Researcher: The target is a ParE-like toxin domain-containing protein, with this sequence: MEMRDFSVRQQVSPAVRRRAQQLFSAARTGKKVYRRLKLNGYLKIDVGPFWRILSKDNGHRWWLMDHETYNREIRR

The starting minibinder is: MKKLNLNPMQREFLKEYLAVRDKIVERIGKEGFVEKVKKDPSLKEAVDFMIKLLGLNEETTEEKVEALEEAGKQLDQ

Modelled complex:
């Protein structure tokens, strides 16, 4: 997947999904909405206190996940 | 709590936290929410995330939850 969309593997409220979509729309206008993790070089977008969007492949594919899942995924 | 000058991102994240907090409090009350934060690493992490994001420095779970509730009152007023 490209920067314009993300996948999701769990139930997500409409509000969180909308916010994630707004962040991706901002990214398309050139805003840097992600940070690179020092641990493994993965990219992270904070969607709120409970949700993250993660890329393990330098922005090729993005996953929206809760932060508990995220904490497990960044170790893999 | 003193007035906070929250930027748009801080305000949006605080609203999301409070929406989740309010649903839990509706079910099990404020004391129940505090106990759940102590026992649930996912909720504890979210509380700690918000404390750091807002530049707060409370130490106990009770203080953190109260500070976030007080910050929320400033969003609507």
């Amino acid at each position: 997947m490209e920067m314009r969309d993300f996948s999701v593997r769990q139930q997500v409220s409409p509000a969180v999904r909308r916010r994630a979509q707004q962040l991706f729309s901002a990214a398309r206008t050139g805003k840097k909405v992600y940070r690179r993790l020092k641990l493994n070089g993965y990219l992270k977008i904070d969607v709120g206190p409970f949700w993250r969007i993660l890329s393990k492949d330098n922005g090729h594919r993005w996953w929206l996940m809760d932060h508990e899942t995220y904490n497990r995924e960044i170790r893999r | 709590m003193k007035k906070l000058n929250l930027n748009p991102m801080q305000r949006e994240f605080l609203k999301e936290y409070l929406a989740v907090r309010d649903k839990i409090v509706e079910r099990i009350g404020k004391e129940g929410f505090v106990e759940k934060v102590k026992k649930d690493p996912s909720l504890k992490e979210a509380v700690d995330f918000m404390i750091k994001l807002l530049g707060l420095n409370e130490e106990t779970t009770e203080e953190k939850v109260e500070a976030l509730e007080e910050a929320g009152k400033q969003l609507d007023q």

Modeller: All structures and binding effects here are computational predictions, not experimental measurements.

Researcher: What does Lys2Pro + Asn7Thr + Ser42Tyr do to the binder?

Modeller: It is expected to leave affinity about the same, so the starting design remains the parent sequence. On binder helix 3, Ser42 hydrogen-bonds to target His67, whereas tyrosine rests against target His67 and Asn71, perhaps an even trade. Binder loop positions 2 and 7 make no steady contact before or after.

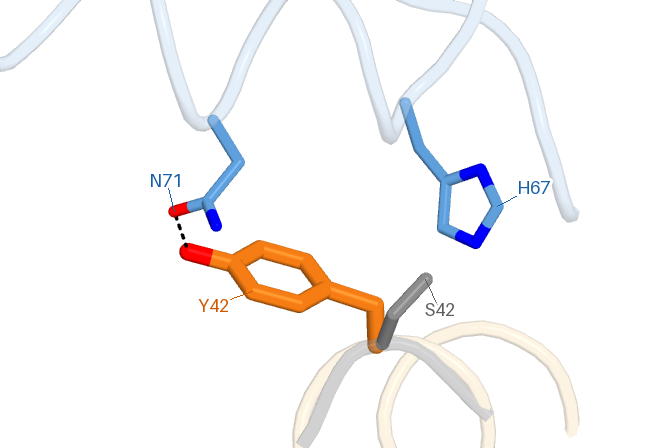
Binder Ser42Tyr is shown near target His67 and Asn71, with the old side chain gray, the new one orange and target residues blue. The close-ups each come from a single predicted structure, whose polar contacts are dashed; some don't hold up in repeat predictions, and the text doesn't count them.

Researcher: What about Leu53Phe, further along helix 3?

Modeller: This mutation is expected to enhance affinity greatly, and the variant becomes the parent sequence. Leucine has no lasting contact, but phenylalanine lies against target Arg19, and aromatic rings generally pair well with arginine. Binder Met9, Phe13 and Phe49 also gain contacts with target Arg18, Val16 and Val47, respectively, suggesting that the binder seats better as a whole.

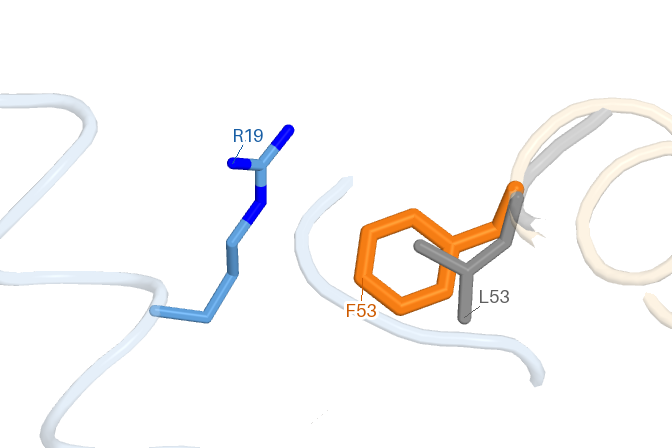
Binder Leu53Phe is shown beside target Arg19.

Researcher: How does Ala46Phe fare on that same helix?

Modeller: It is expected to reduce affinity sharply and is not kept. Binder Ala46 sits against Pro49 and Phe50 in a target loop. With phenylalanine there, no reliable bound arrangement emerges. The likely reason is that a space suited to a methyl group cannot take a ring.

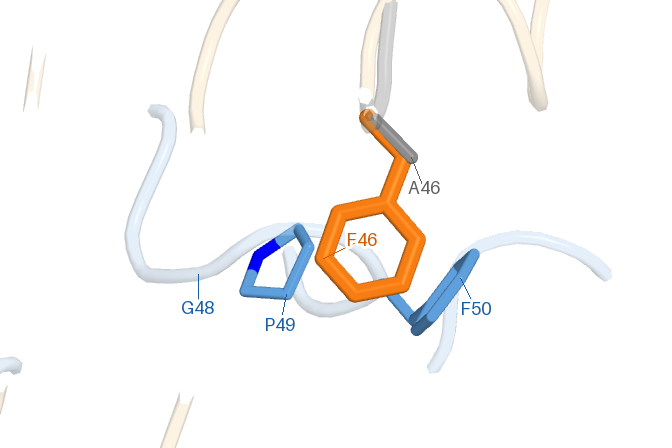
Binder Ala46Phe appears with target Gly48, Pro49 and Phe50.

Researcher: And Phe49Gln in the binder?

Modeller: A large reduction in affinity is expected, so phenylalanine stays. Its ring extends from helix 3 across target Asp46, Val47, Gly48 and Pro49, while the glutamine variant cannot be placed with confidence. Glycine leaves the backbone accessible to a flat ring, and a flexible, polar amide probably covers that surface poorly.

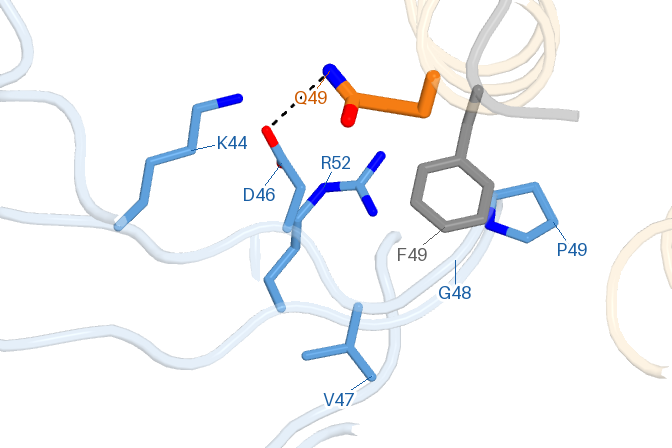
Binder Phe49Gln is drawn with target Asp46, Val47, Gly48 and Pro49.

Researcher: What happens with Phe53Asp?

Modeller: Aspartate is expected to reduce affinity, and the parent sequence stands. The ring's contact with target Arg19 disappears, and the short acid finds no steady partner. Binder Met9 loses target Arg18, and binder Glu12 and Phe13 lose target Ala15. Binder Glu16 gains a salt bridge to target Arg19, and binder Ser42 a hydrogen bond to target His67, but these apparently cannot replace the packing.

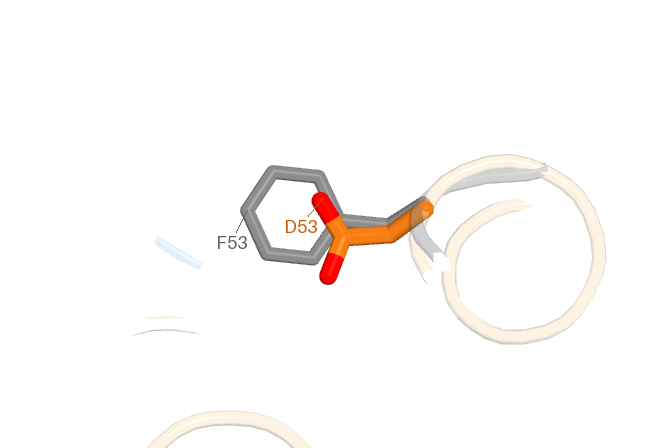
Binder Phe53Asp is shown with no target residue near enough to draw.

Researcher: What comes of Gln10Thr + Pro41Glu + Ser42Arg?

Modeller: Together they are expected to enhance affinity, and they join Leu53Phe in the parent sequence. Binder Ser42, which by now hydrogen-bonds to target Asn71, gives way to an arginine lying against target Phe50 and His67. Binder Glu45 also gains a hydrogen bond to that histidine. Binder positions 10 and 41 have no steady contact either way. Arginine's reach is a plausible explanation, but no mutation here can be credited alone.

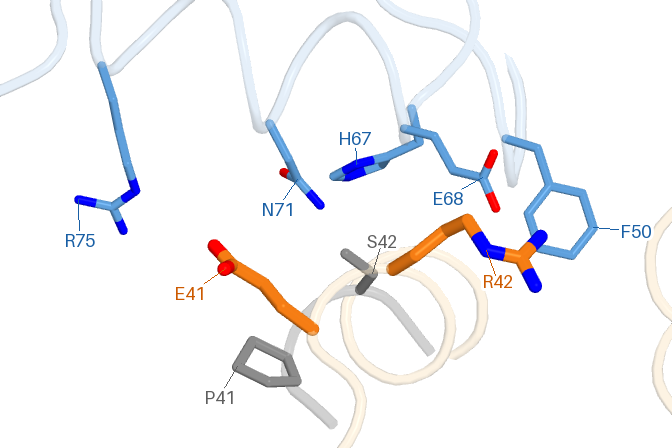
Binder Ser42Arg and Pro41Glu appear with target Phe50, His67, Glu68, Asn71 and Arg75.

Researcher: How about Tyr17Phe + Val20Arg + Phe49Asn?

Modeller: That combination is expected to reduce affinity severely and is set aside. In the parent sequence, Tyr17 and Val20 on helix 1 touch target Pro49 and Phe50, respectively, and binder Phe49 covers target Asp46 through Pro49. The variant has no dependable binding position. Losing the ring at binder position 49 may be enough, as with glutamine, though the other mutations could contribute.

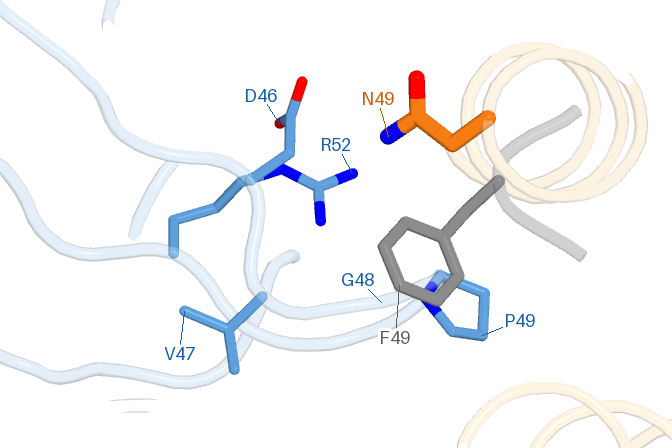
Binder Phe49Asn is shown with target Asp46, Val47, Gly48, Pro49 and Arg52.

Researcher: What is predicted for Met9Glu + Val20His + Glu35Lys?

Modeller: Much reduced affinity is expected, so none is carried forward. Binder Met9, on helix 1, lies along target Arg18 and Arg19, while glutamate keeps only Arg19. Binder His20 still touches target Phe50 as valine did, but binder Arg42 loses that ring. Position 35, on binder helix 2, stays out of contact. Poorer packing at either site could be responsible.

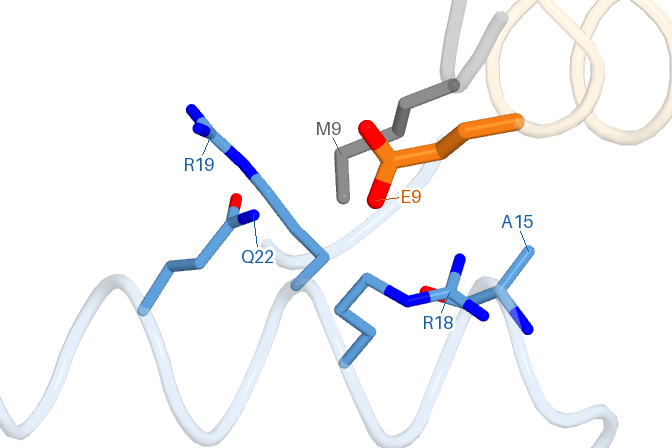
Binder Met9Glu appears with target Ala15, Arg18, Arg19 and Gln22.

Researcher: And Glu16Leu + Arg42Val + Phe49Val?

Modeller: These are expected to reduce affinity greatly and are dropped. Binder Glu16, on helix 1, normally rests on target Pro49 and Phe50 and hydrogen-bonds to target Trp51, a bond leucine's side chain cannot make. The valines probably lack the reach of binder Arg42 toward target His67 and the breadth of binder Phe49 over target Gly48. No trustworthy complex emerges, and the effects cannot be separated.

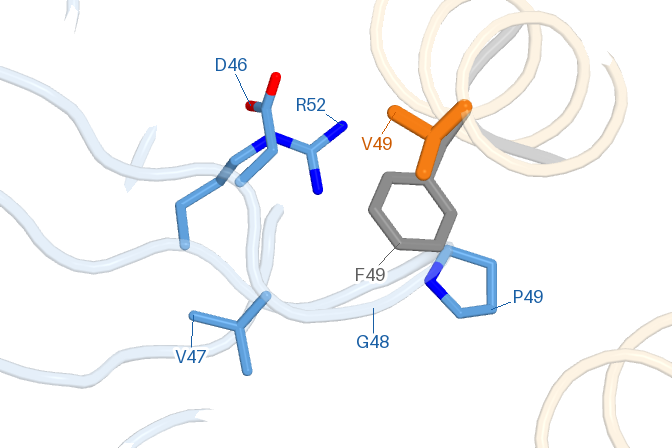
Binder Phe49Val is drawn with target Asp46, Val47, Gly48, Pro49 and Arg52.

Researcher: Where does Glu16Leu + Glu41Leu + Glu45His lead?

Modeller: It is expected to reduce affinity markedly, leaving the parent sequence unchanged. Binder Leu16 only grazes target Ser13 and Phe50, with no bond to Trp51. On helix 3, binder Glu45 has a salt bridge to target Arg52 and a hydrogen bond to His67; histidine instead rests on target Arg52 and hydrogen-bonds to it and Asp46. Binder Arg42 loses target Phe50, and binder position 41 remains without a partner. The new bonds seem a poor exchange for what is lost.

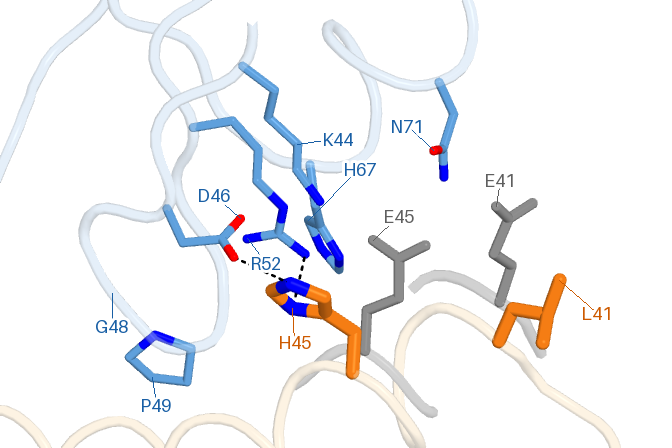
Binder Glu45His and Glu41Leu are shown with target residues including Asp46, Arg52 and His67.

Researcher: What does Arg21Ala do on helix 1?

Modeller: The expected effect is a steep reduction in affinity, so arginine is retained. Neither side chain steadily touches the target, so direct contacts do not explain this. Elsewhere, binder Met9 loses target Arg18, and binder Glu12 and Phe13 lose target Ala15, while Glu12 gains a salt bridge to target Arg19. Binder Arg21 might help position its helix indirectly.

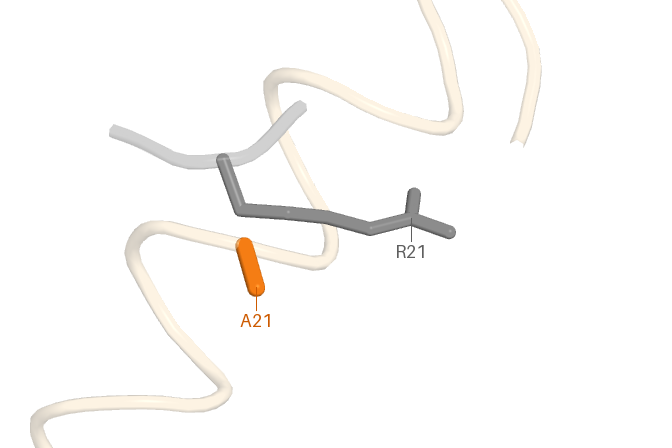
Binder Arg21Ala appears with no target residue within drawing distance.

Researcher: How does Ala46Val compare?

Modeller: Valine is expected to reduce affinity strongly and is not adopted. It still touches target Pro49 and Phe50, but binder Glu16, Arg42 and Glu45 lose their respective links to target Trp51, Phe50 and Arg52. Binder Arg42 now meets target Asn71 and approaches the like charge of target Arg75. As with phenylalanine, extra bulk probably prevents the close fit that neighboring contacts need.

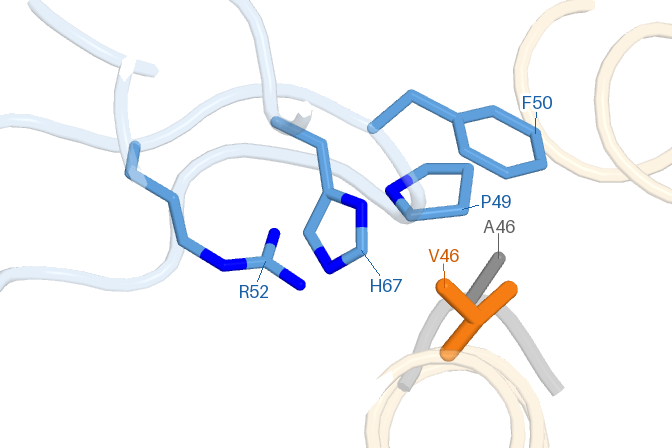
Binder Ala46Val is shown with target Pro49, Phe50, Arg52 and His67.

Researcher: What about Met9Glu + Phe13Leu + Asp48Asn?

Modeller: Affinity is expected to be greatly reduced, and the variant is discarded. From helix 1, binder Phe13 spans target Ala15, Val16, Arg19, Gly48 and Pro49; leucine reaches only Arg19. Binder Glu9 loses methionine's contacts, and binder position 48 has none either way. Binder Glu12 and Glu16 form salt bridges with target Arg19, but the former leaves target Ala15 and the latter target Phe50 and Trp51. Again, charge pairs seem not to compensate for lost packing.

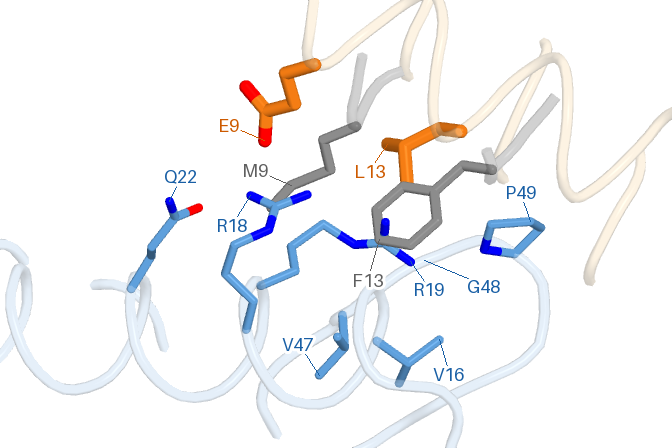
Binder Phe13Leu and Met9Glu appear with target residues including Val16, Arg18, Arg19 and Pro49.

Researcher: And Val20Glu + Glu45Lys + Ala46Lys?

Modeller: This set is expected to reduce affinity drastically, so it is not kept. Its placement on the target is uncertain. Binder Val20 and Ala46, both nonpolar neighbors of target Phe50, become charged, and the acid paired with target Arg52 turns positive. Crowding, charge burial and repulsion are all possible causes.

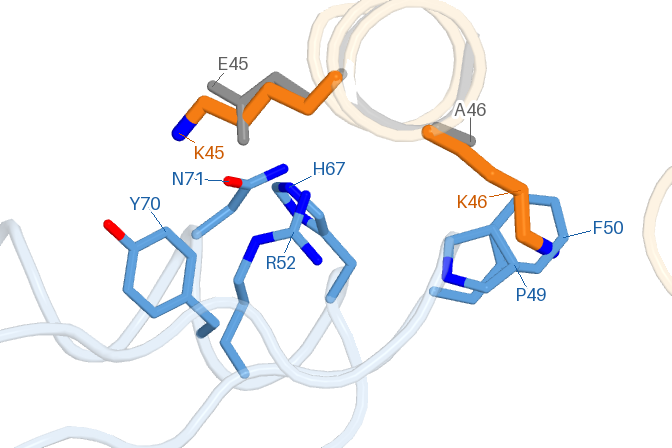
Binder Ala46Lys and Glu45Lys are drawn with target residues including Pro49, Phe50, Arg52 and His67.

Researcher: What follows from Phe13Val + Glu16Tyr + Glu45Ile?

Modeller: A major reduction in affinity is expected, and the parent sequence holds. The binder sits differently, with these positions leaving their partners around target Pro49, Trp51 and Arg52. Binder Val13 meets target Asn58, including through a backbone hydrogen bond; binder Tyr16 lies against target Arg36, Gly41 and Asn58; and binder Ile45 brushes target His60. The original residues probably help specify where the binder settles.

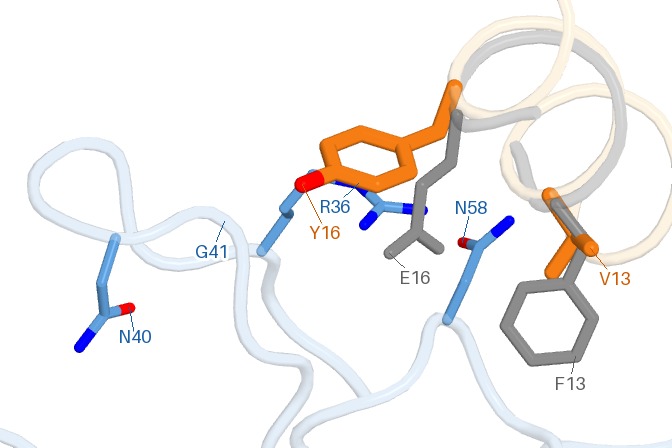
Binder Phe13Val and Glu16Tyr appear with target Arg36, Asn40, Gly41 and Asn58.

Researcher: What does Glu16Tyr do alone?

Modeller: By itself it is expected to reduce affinity greatly, so glutamate stays. No convincing bound structure is predicted. Glutamate fits against target Pro49 and Phe50 while accepting a hydrogen bond from Trp51, a geometry that a bulky ring probably cannot reproduce.

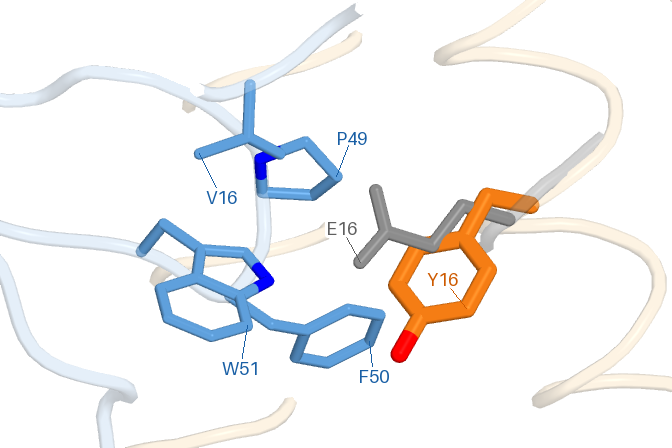
Binder Glu16Tyr is shown with target Val16, Pro49, Phe50 and Trp51.

Researcher: And Met9Glu alone?

Modeller: It is expected to reduce affinity sharply and is rejected. Glutamate touches target Arg19 and even forms a salt bridge with it, but lacks methionine's contact with target Arg18. These arginines may serve better as a packing surface than as charge partners, since an exposed salt bridge competes with water.

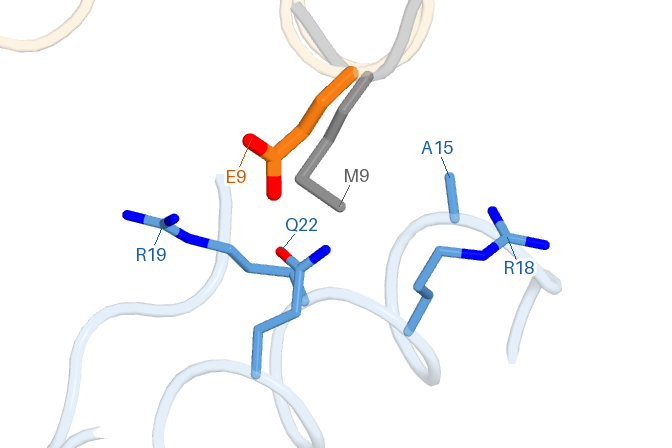
Binder Met9Glu is drawn beside target Ala15, Arg18, Arg19 and Gln22.

Researcher: How does Met9Glu + Glu16Asp + Glu41Asp fare?

Modeller: These mutations are expected to reduce affinity by a wide margin and are not retained. Binder Glu9 holds neither target arginine, and the shorter binder Asp16 keeps target Pro49 but misses Phe50 and Trp51. Binder Glu12 and Phe13 lose target Ala15, and Phe13 also loses target Val16. Binder position 41 still has no partner. Length may matter at position 16, but Met9Glu alone already carries a large predicted cost.

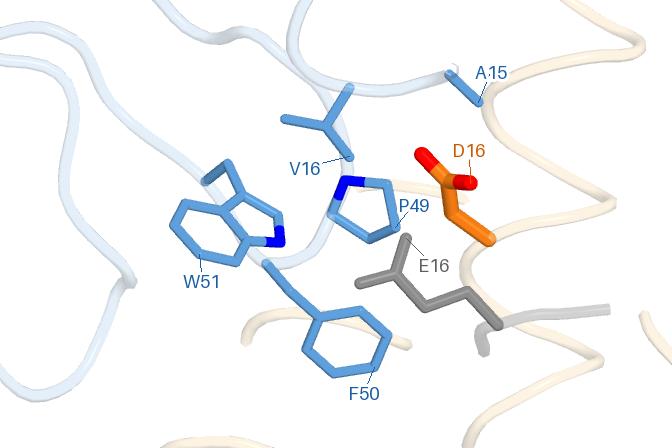
Binder Glu16Asp appears with target Ala15, Val16, Pro49, Phe50 and Trp51.

Researcher: What about Met50His on helix 3?

Modeller: Histidine is expected to reduce affinity severely, so methionine remains. Binder Met50 rests against target Pro49, and the variant finds no well-defined bound position. A flexible, nonpolar chain probably molds to proline better than a rigid, polar ring.

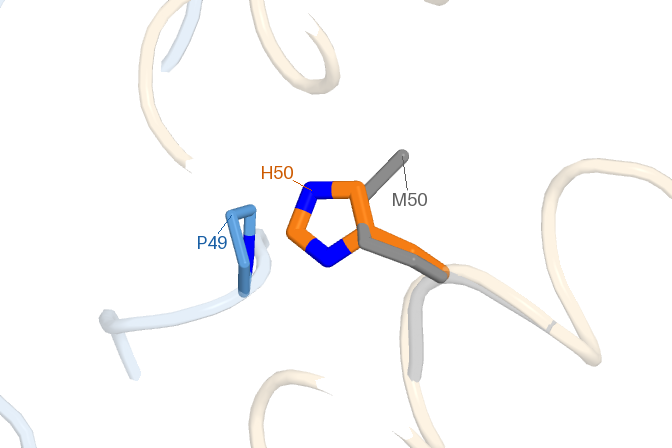
Binder Met50His is shown with target Pro49.

Researcher: Which design is best overall?

Modeller: It carries Gln10Thr + Pro41Glu + Ser42Arg + Leu53Phe, which together are expected to enhance affinity greatly over the start, with a confidently predicted interface. Its sequence is: MKKLNLNPMTREFLKEYLAVRDKIVERIGKEGFVEKVKKDERLKEAVDFMIKFLGLNEETTEEKVEALEEAGKQLDQ

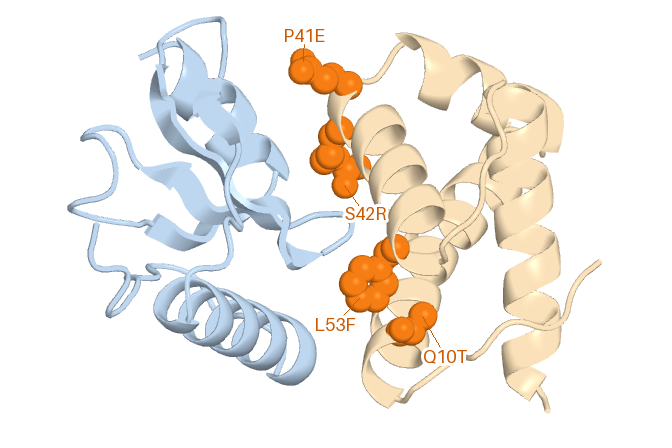
The whole final complex shows the target in pale blue and the binder in pale orange, with side chains that differ from the start as orange spheres.

Researcher: What does this target want from a binder?

Modeller: The predictions favor close packing of binder helices 1 and 3 around target Gly48, Pro49 and Phe50. On the binder, that means broad rings at Phe13 and Phe49, a small Ala46 and a flexible, nonpolar Met50, flanked by Tyr17 and Val20. Against the target helix bearing Arg18 and Arg19, they favor binder Met9 and Phe53 over acids.

Polar residues are favored where they reach specific partners: binder Glu16 to target Trp51, binder Glu45 to target Arg52 and His67, and binder Arg42 to target Phe50 and His67. The evidence for binder positions 13, 17, 20, 42 and 45 is less certain, because they change only in combinations.

The predictions argue against enlarging binder position 46, placing tyrosine at 16, making 49 or 50 polar, or trading packing for salt bridges to target Arg19. They also favor keeping binder Arg21, even though it has no steady contact with the target.